The target was a helix-turn-helix domain-containing protein from the Chryseobacterium group, possibly just one domain of it.

Target sequence: MMTNITEQKLSAKLEEFERSTLYLKNNFSIAYLAVYCGVNSKYLSHLIKKHKNKDFNNYINELRINYIIDKLRKCSHHRNYKIATLAEEAGFSSPNKFSAVFKKHTSFSPSFFIKCLEKKLPEYII

Starting nanobody binder, numbered sequentially rather than by an antibody scheme: QVQLVESGGGLVQVGGSLRLSCVVSGSFSKFSDMGWYRQAPGKRREMVADINGLGSTNYAGSVKGRFTISRDNAKKTSYLQMNNVKPEDTGVYYCRLIFIYDYWGQGTQVTVSS

The two are predicted to dock like this:
């Protein structure tokens, strides 16, 4: 059984990683994260499942979606980008994959999400 | 329908501690920002702390090092731990939830007595 100290060390490395932009690289893999965390890939996959209750791909997709949501909410410039541009910035290999993952996590297509944000800005001013 | 309910406010002595809670009822996204704002008598409402869906935090300079924001998405709750409170911390504390829409709680009074 793995010790609490080892798990605490991995949790700290994952928190550091989550504050980075490494997950935005479109070729990012579990092997790169394993090196970053100082553990092997099988062990890392197990701990992500144990502590985050998600597999590696879903873990990375959630970080990417959270990043792009934050940009869309806080930067009006991003709201004018094409969906393909947003997908690329968020690290997705295609706009279709990006839109599917975005909708899975938010219940909105990216285009509809942006539309809702822009309608709410005038109401907030009033 | 989304509602935010603050609790944990009250009277606290200078140098003391208090923990505020904000529970969200209704629709909740783990990608939302959650925050705490405060308003002292005769002053504008000001940001105290916020925490995004990744757990990244921001604090007003006047509370940094003394206050800690945290969140528990399973309980749809944000917490504001207030340590080493000062008289200038007195005011009504409001929680805020932001995803697509911007929601506010009704506020809870915090009074720091000397």
């Amino acid at each position: 059984m793995m010790t609490n100290i080892t798990e605490q060390k991995l949790s700290a490395k994952l928190e550091e990683f989550e504050r980075s932009t490494l997950y935005l690289k479109n070729n990012f893999s579990i092997a790169y994260l394993a090196v970053y965390c100082g553990v092997n890939s099988k062990y890392l996959s197990h701990l992500i499942k144990k502590h985050k209750n998600k597999d590696f791909n879903n873990y990375i997709n959630e970080l990417r979606i959270n990043y792009i949501i934050d940009k869309l909410r806080k930067c009006s410039h991003h709201r004018n980008y094409k969906i393909a541009t947003l997908a690329e910035e968020a690290g997705f290999s295609s706009p279709n994959k990006f839109s599917a993952v975005f909708k899975k996590h938010t219940s909105f297509s990216p285009s509809f999400f942006i539309k809702c944000l822009e309608k709410k800005l005038p109401e907030y001013i009033i | 329908q989304v509602q935010l309910v603050e609790s944990g406010g009250g009277l606290v002595q200078v140098g003391g501690s208090l923990r505020l809670s904000c529970v969200v009822s209704g629709s909740f996204s783990k990608f939302s920002d959650m925050g705490w704002y405060r308003q002292a008598p005769g002053k504008r409402r000001e940001m105290v702390a916020d925490i995004n869906g990744l757990g990244s935090t921001n604090y007003a300079g006047s509370v940094k090092g003394r206050f800690t924001i945290s969140r528990d998405n399973a309980k749809k709750t944000s917490y504001l731990q207030m340590n080493n409170v000062k008289p200038e911390d007195t005011g009504v504390y409001y929680c805020r939830l932001i995803f697509i829409y911007d929601y506010w709680g009704q506020g809870t009074q915090v009074t720091v007595s000397s």

Every structure and every effect on binding described here was predicted by computer, not measured.

## Variant 1: Ser27Tyr

With the starting design as the baseline, Ser27Tyr raised predicted affinity for the target. The binder's Ser27, in CDR1, had made no lasting contact. Tyrosine reached a target loop, packing against Phe108 and hydrogen bonding to the backbone of nearby Thr106, so its ring and hydroxyl probably both helped. Elsewhere, the binder's Asp33 lost a salt bridge to the target's Lys74 but escaped the like charge of its Asp70. This variant became the template.

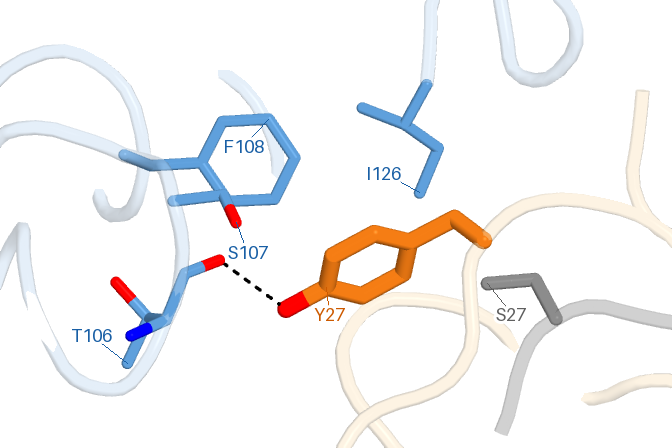
Ser27Tyr, with the old side chain in gray, the new one in orange, and target residues Thr106, Ser107, Phe108 and Ile126 in blue. These views use one predicted model apiece and draw its polar contacts as dashes; only those that persist from model to model count as bonds in the text.

## Variant 2: Ile100Tyr

With Ile100Tyr, the binder was expected to bind less tightly than the template. Its Ile100, in CDR3, lay against a hydrophobic patch formed by the target's Phe108, Phe113, Cys116, Leu117 and Ile126. Tyrosine touched the same residues, but the neighboring binder residue, Tyr101, lost its hold on the target's Leu121, Glu123 and Ile126. The bulky ring may have fitted only at its neighbor's expense.

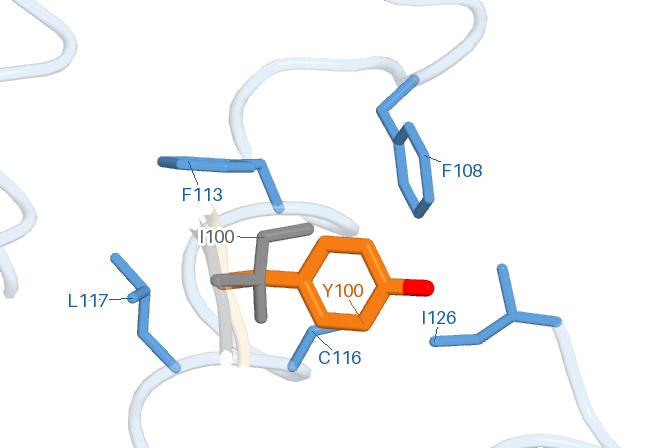
Ile100Tyr beside the target's Phe108, Phe113, Cys116, Leu117 and Ile126.

## Variant 3: Phe99Trp

Phe99Trp weakened predicted binding. The binder's Phe99, also in CDR3, packed against Ile69 and Phe113 of the target and made a backbone hydrogen bond to its Arg73. Tryptophan kept all of this and added packing against Arg73, to which the binder's Ile98 also gained a backbone hydrogen bond. These contacts did not explain the decline, and the mutation was dropped.

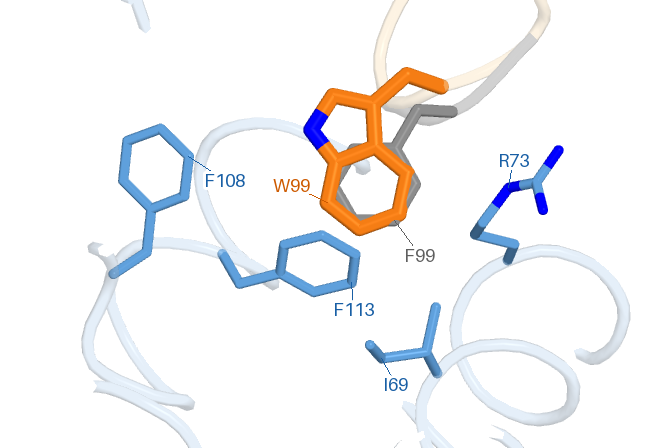
Phe99Trp among the target's Ile69, Arg73, Phe108 and Phe113.

## Variant 4: Tyr27Asn

Binding after Tyr27Asn was computed to be weaker. The binder lost both the hydrogen bond to the target's Thr106 and the packing on its Phe108, and asparagine merely grazed the target's Glu123. The binder's Asp33 returned to its place near the target's Asp70 and Lys74. Although asparagine can donate hydrogen bonds, it was apparently too short to stand in for tyrosine.

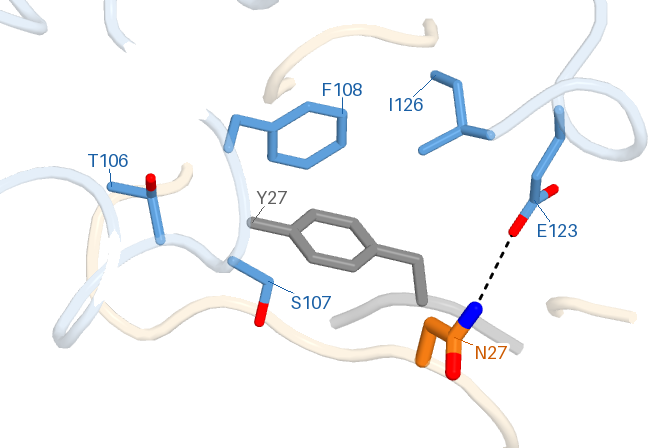
Tyr27Asn near the target's Thr106, Phe108, Glu123 and Ile126.

## Variant 5: Tyr101Lys

The Tyr101Lys substitution sharply reduced modelled affinity. Tyr101, in the binder's CDR3, had packed against Glu123 and Ile126 near the target's C-terminus and hydrogen bonded to the backbone of Leu121. Lysine formed a salt bridge with Glu123 but gave up the other two partners. An exposed ion pair competes with water, and this one was probably a poor exchange for a broad aromatic surface.

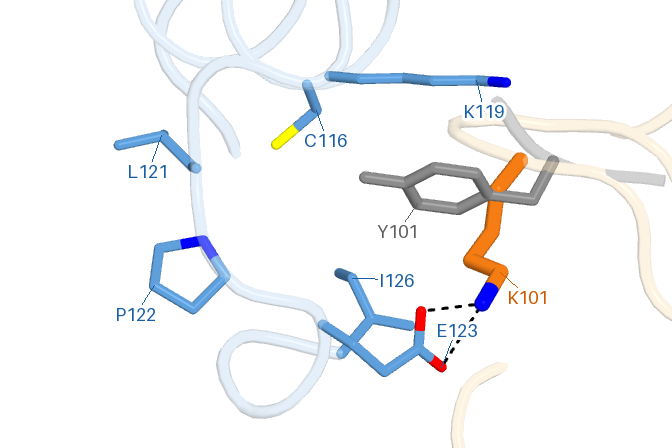
Tyr101Lys with the target's Leu121, Pro122, Glu123 and Ile126.

## Variant 6: Ile100His

Relative to the template, Ile100His greatly lowered predicted affinity. No reliable bound arrangement emerged, so the new contacts could not be read. The binder's isoleucine had faced the hydrophobic patch around the target's Phe108 and Phe113, where burying a polar imidazole without hydrogen-bond partners would plausibly be costly.

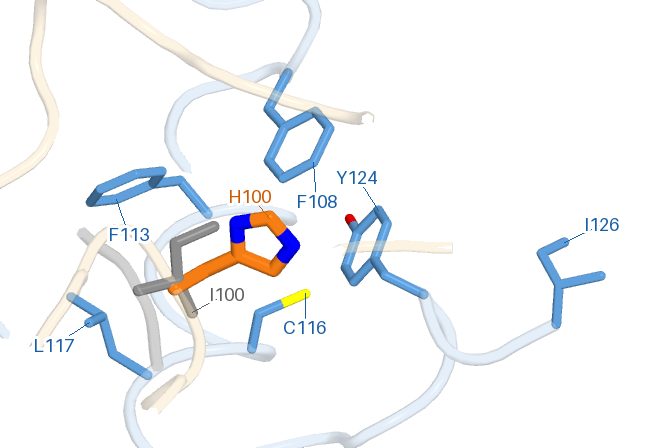
Ile100His with the target's Phe108, Phe113, Cys116, Leu117 and Ile126.

## Variant 7: Phe31Glu

With Phe31Glu, the binder was expected to bind far less tightly. Its Phe31, in CDR1, had rested on helical target residues Ile65, Asn66, Ile69, His105 and Thr106. With glutamate, the placement of the binder was too uncertain to interpret. The likely problem was exchanging a large nonpolar ring for a charge that prefers water, close to the target's own acidic Glu62.

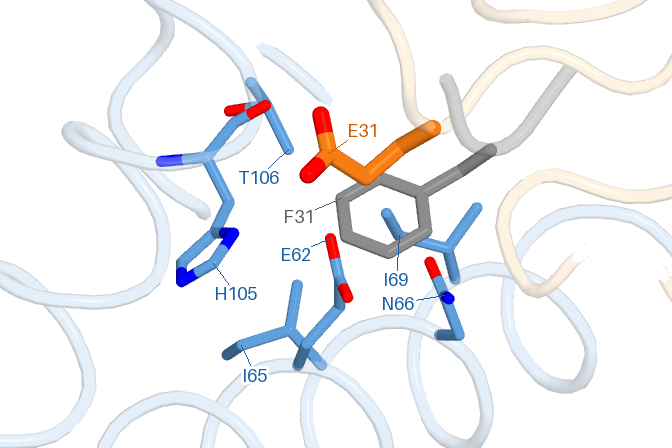
Phe31Glu amid the target's Glu62, Ile65, Asn66, Ile69 and His105.

## Variant 8: Asp33Ala

Asp33Ala greatly weakened predicted binding. The binder's Asp33, in CDR1, had formed a salt bridge with the target's Arg73, which alanine could only lean against. The binder's Tyr27 also let go of the target's Thr106 and Phe108, and the binder's Phe99 left the target's Ile69. This suggested that the charge pair helped position both loops.

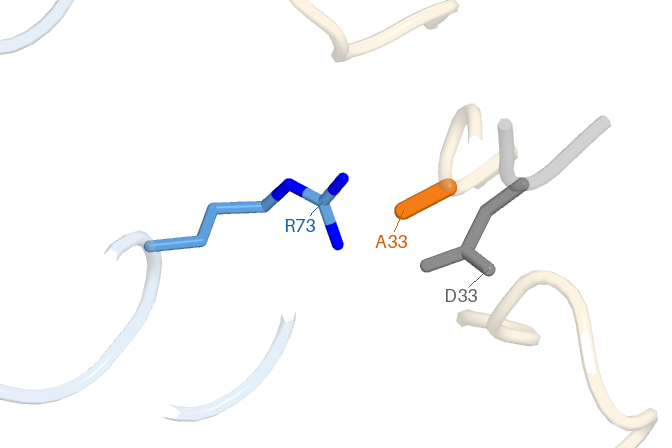
Asp33Ala opposite the target's Arg73.

## Variant 9: Asp33Thr

Binding after Asp33Thr was computed to be much weaker. Threonine hardly reached the target's Arg73, so the salt bridge disappeared, as did the backbone hydrogen bond between the binder's Phe99 and that arginine. A neutral hydroxyl on a short, branched side chain seemed no replacement for a carboxylate. The template kept Asp33.

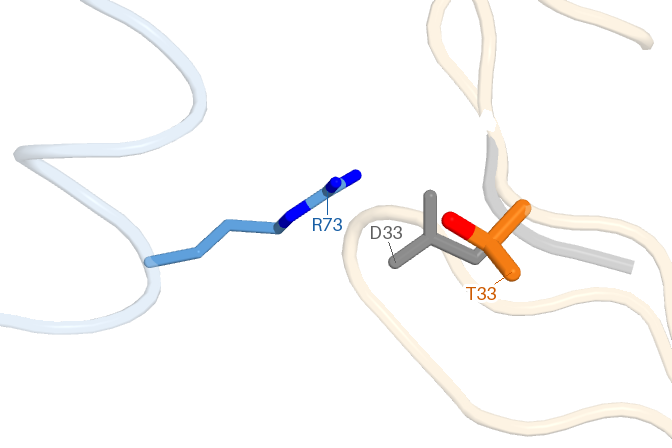
Asp33Thr facing the target's Arg73.

## Variant 10: Leu54Val

The Leu54Val substitution reduced modelled affinity. In CDR2, the binder's Leu54 packed against Asn66 on a target helix. Valine kept that contact and also touched the target's Leu63, so lost packing partners were not the explanation. The binder's Asp33 did move close to the target's Asp70, and repulsion between them may have contributed.

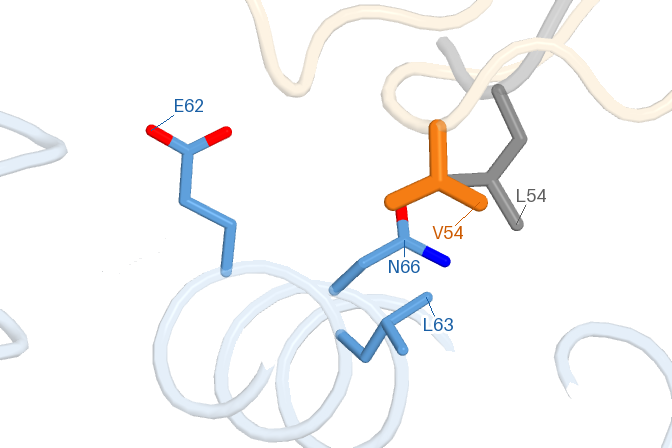
Leu54Val alongside the target's Glu62, Leu63 and Asn66.

## Variant 11: Ile100Met

With the template as the baseline, Ile100Met raised predicted affinity. Methionine retained packing on the target's Phe108, Phe113, Cys116 and Ile126, though not on Leu117. The binder's Tyr101 gained packing and a backbone hydrogen bond with the target's Pro122, and the binder's Ile98 now touched the target's Arg73. Unlike the rings tried here, a flexible, unbranched nonpolar chain may have filled the patch while letting its neighbors settle. The design carrying Ser27Tyr+Ile100Met became the template.

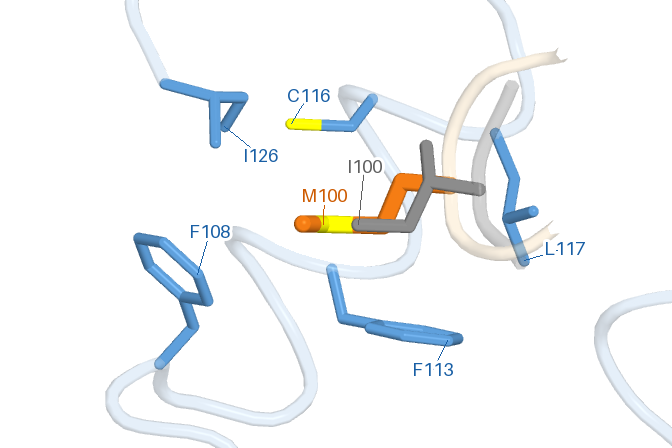
Ile100Met against the target's Phe108, Phe113, Cys116, Leu117 and Ile126.

## Variant 12: Tyr101Phe

With Tyr101Phe, the binder was expected to bind about as tightly as the new template. Phenylalanine still packed on the target's Cys116, Pro122, Glu123 and Ile126, but lost the contact with Lys119 and the hydrogen bonds to the backbone of Leu121 and Pro122. The ring therefore seemed to matter more than the hydroxyl. With no clear gain, the template kept tyrosine.

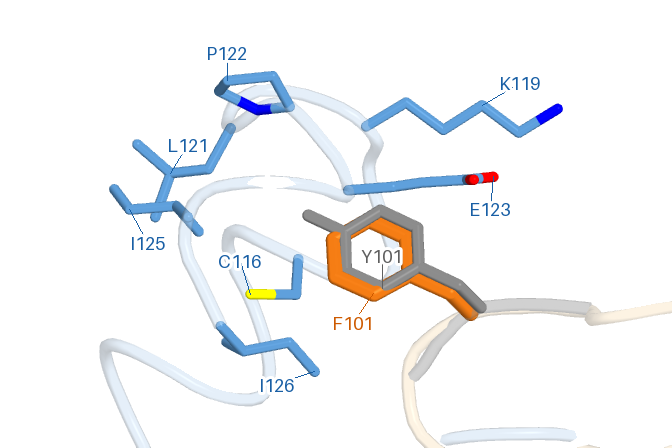
Tyr101Phe with the target's Cys116, Lys119, Leu121, Pro122, Glu123 and Ile126.

## Variant 13: Phe31Leu

Phe31Leu severely weakened predicted binding. Leucine still touched the target's Glu62, Ile69 and His105, but no longer its Ile65 or Asn66. The binder's Tyr27 and Tyr101 also lost some of their contacts. Taken with the glutamate result, this implied that being nonpolar was not enough and that the site needed the breadth of the phenyl ring.

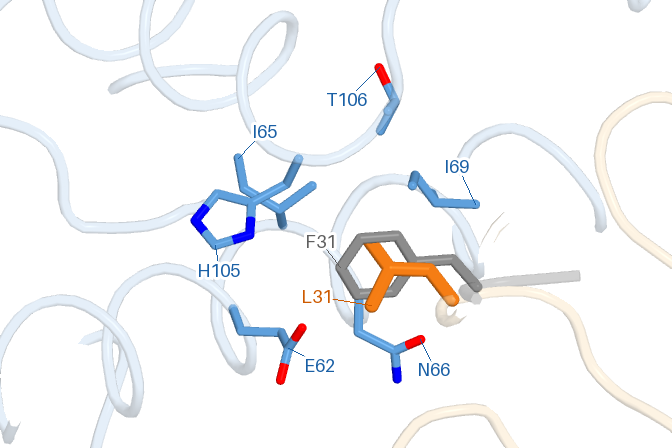
Phe31Leu among the target's Glu62, Ile65, Asn66, Ile69 and His105.

## Variant 14: Phe99Trp

Binding after Phe99Trp, this time on the template containing Met100, was computed to be much weaker. Tryptophan touched the target's Ile69, Thr106 and Phe113, just as phenylalanine had. The binder's Ile98 again gained a backbone hydrogen bond to the target's Arg73, while the binder's Tyr27 stopped packing on Thr106. The contacts accounted for little of so large a drop, but a decline on both templates hinted that the indole was too big.

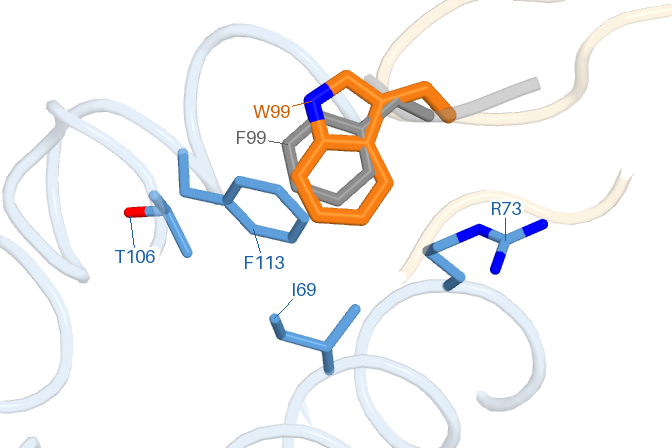
Phe99Trp with the target's Ile69, Arg73, Thr106 and Phe113.

## Variant 15: Tyr27Pro

The Tyr27Pro substitution greatly reduced modelled affinity. The binder's tyrosine had packed on the target's Thr106, Phe108 and Ile126 and hydrogen bonded to the Thr106 backbone, whereas proline only brushed Ile126. As with asparagine, the binder's Asp33 ended up near the target's Asp70 and Lys74. Proline lacked tyrosine's reach and may also have constrained the CDR1 backbone.

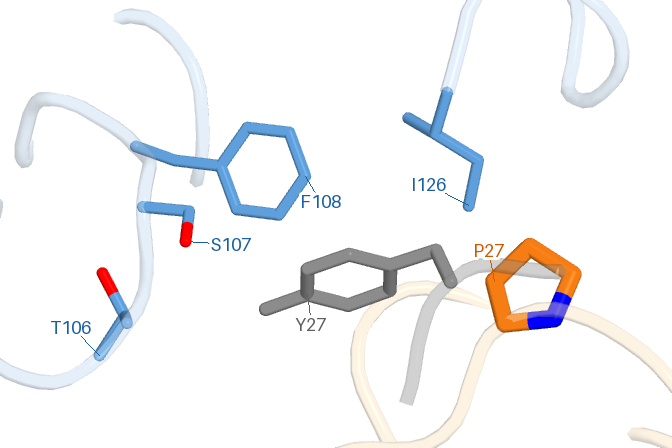
Tyr27Pro near the target's Thr106, Ser107, Phe108 and Ile126.

## Variant 16: Asp33Asn

Compared with the template, Asp33Asn lowered predicted affinity. Asparagine made only glancing contact with the target's Arg73 in place of the salt bridge, and the binder's Ile98 lost its packing on that residue. Since asparagine has nearly the shape of aspartate, this pointed to the charge itself. The penalty was milder than for alanine or threonine, though those were tried on the earlier template.

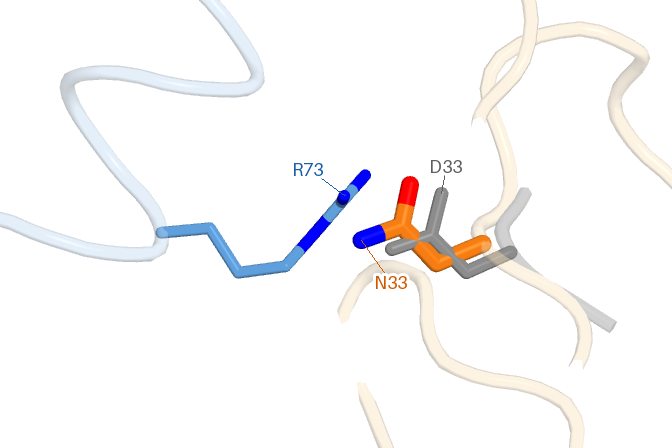
Asp33Asn across from the target's Arg73.

## Variant 17: Tyr101Trp

With Tyr101Trp, the binder was expected to bind less tightly. Tryptophan packed on the same target residues as tyrosine but lost the hydrogen bonds to the backbone of Leu121 and Pro122. Phenylalanine had lost those without penalty, so they were unlikely to be the cause. The binder's Tyr27 also stopped packing on the target's Thr106 and Ile126, suggesting that the larger ring disturbed the surrounding fit.

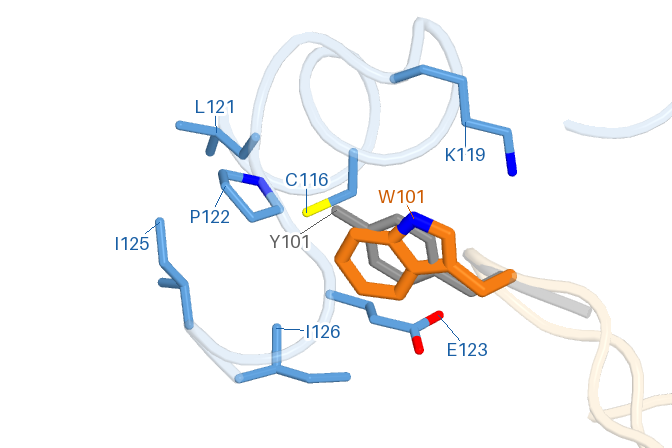
Tyr101Trp beside the target's Cys116, Lys119, Leu121, Pro122, Glu123 and Ile126.

## Variant 18: Lys30Thr

Lys30Thr weakened predicted binding. The binder's Lys30, in CDR1, had formed a salt bridge with Glu62 on a target helix. Threonine, short and neutral, found no stable partner, and the binder's Tyr27 lost its packing on the target's Thr106. The missing charge pair was the simplest explanation.

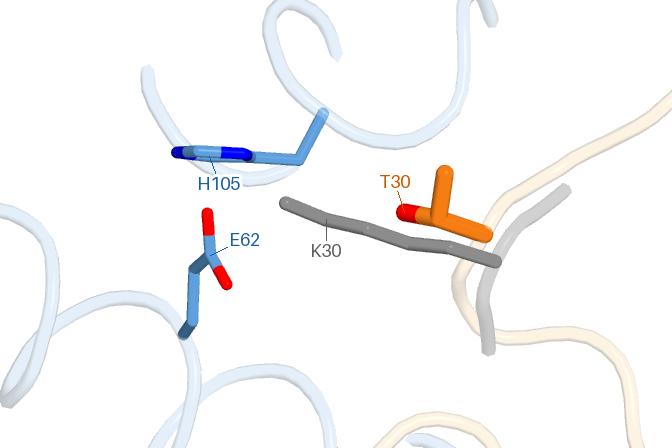
Lys30Thr near the target's Glu62 and His105.

## Variant 19: Tyr101Asn

Binding after Tyr101Asn was computed to be far weaker. Asparagine kept a hydrogen bond to the backbone of the target's Leu121 but lost all the packing on its Cys116, Lys119, Pro122, Glu123 and Ile126. This mirrored phenylalanine, which had kept most of the packing, lost the hydrogen bonds and held level. Together they suggested that this binder position worked mainly through its ring.

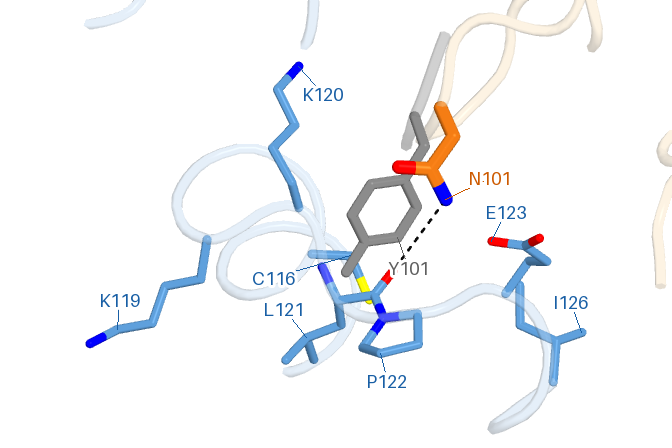
Tyr101Asn with the target's Cys116, Lys119, Leu121, Pro122, Glu123 and Ile126.

## The resulting design

The best design overall was variant 11, carrying Ser27Tyr+Ile100Met. It was predicted to bind far better than the starting nanobody, with moderate confidence in the modelled interface.

Final sequence: QVQLVESGGGLVQVGGSLRLSCVVSGYFSKFSDMGWYRQAPGKRREMVADINGLGSTNYAGSVKGRFTISRDNAKKTSYLQMNNVKPEDTGVYYCRLIFMYDYWGQGTQVTVSS

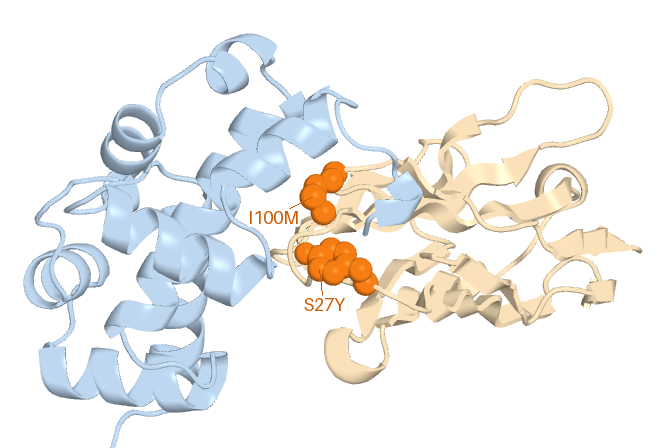
The whole final complex, with the target in pale blue, the binder in pale orange, and the side chains of Tyr27 and Met100 as orange spheres.

## What the target wanted from a binder

The predictions favored well-sized hydrophobic side chains in CDR1 and CDR3. Binder position 31 did best with phenylalanine against the target's Ile65, Ile69 and His105, and position 99 with phenylalanine against Ile69 and Phe113. At position 100, flexible methionine suited the target's patch of Phe108, Phe113, Cys116 and Ile126. Position 101 took tyrosine or phenylalanine along the target's C-terminal stretch, while position 27 favored tyrosine, which could reach the target's Thr106 and Phe108.

The predictions also favored keeping the charge pairs, above all the binder's Asp33 with the target's Arg73, and also the binder's Lys30 with the target's Glu62. In CDR2, leucine was preferred to valine at position 54.

The choices to avoid were neutral replacements for those charges, short side chains at 27, leucine or glutamate at 31, tyrosine or histidine at 100, lysine or asparagine at 101, and tryptophan at 99 or 101. Extra bulk or an extra contact did not reliably improve predicted binding, and each side chain had to be judged along with its effect on the rest of the interface.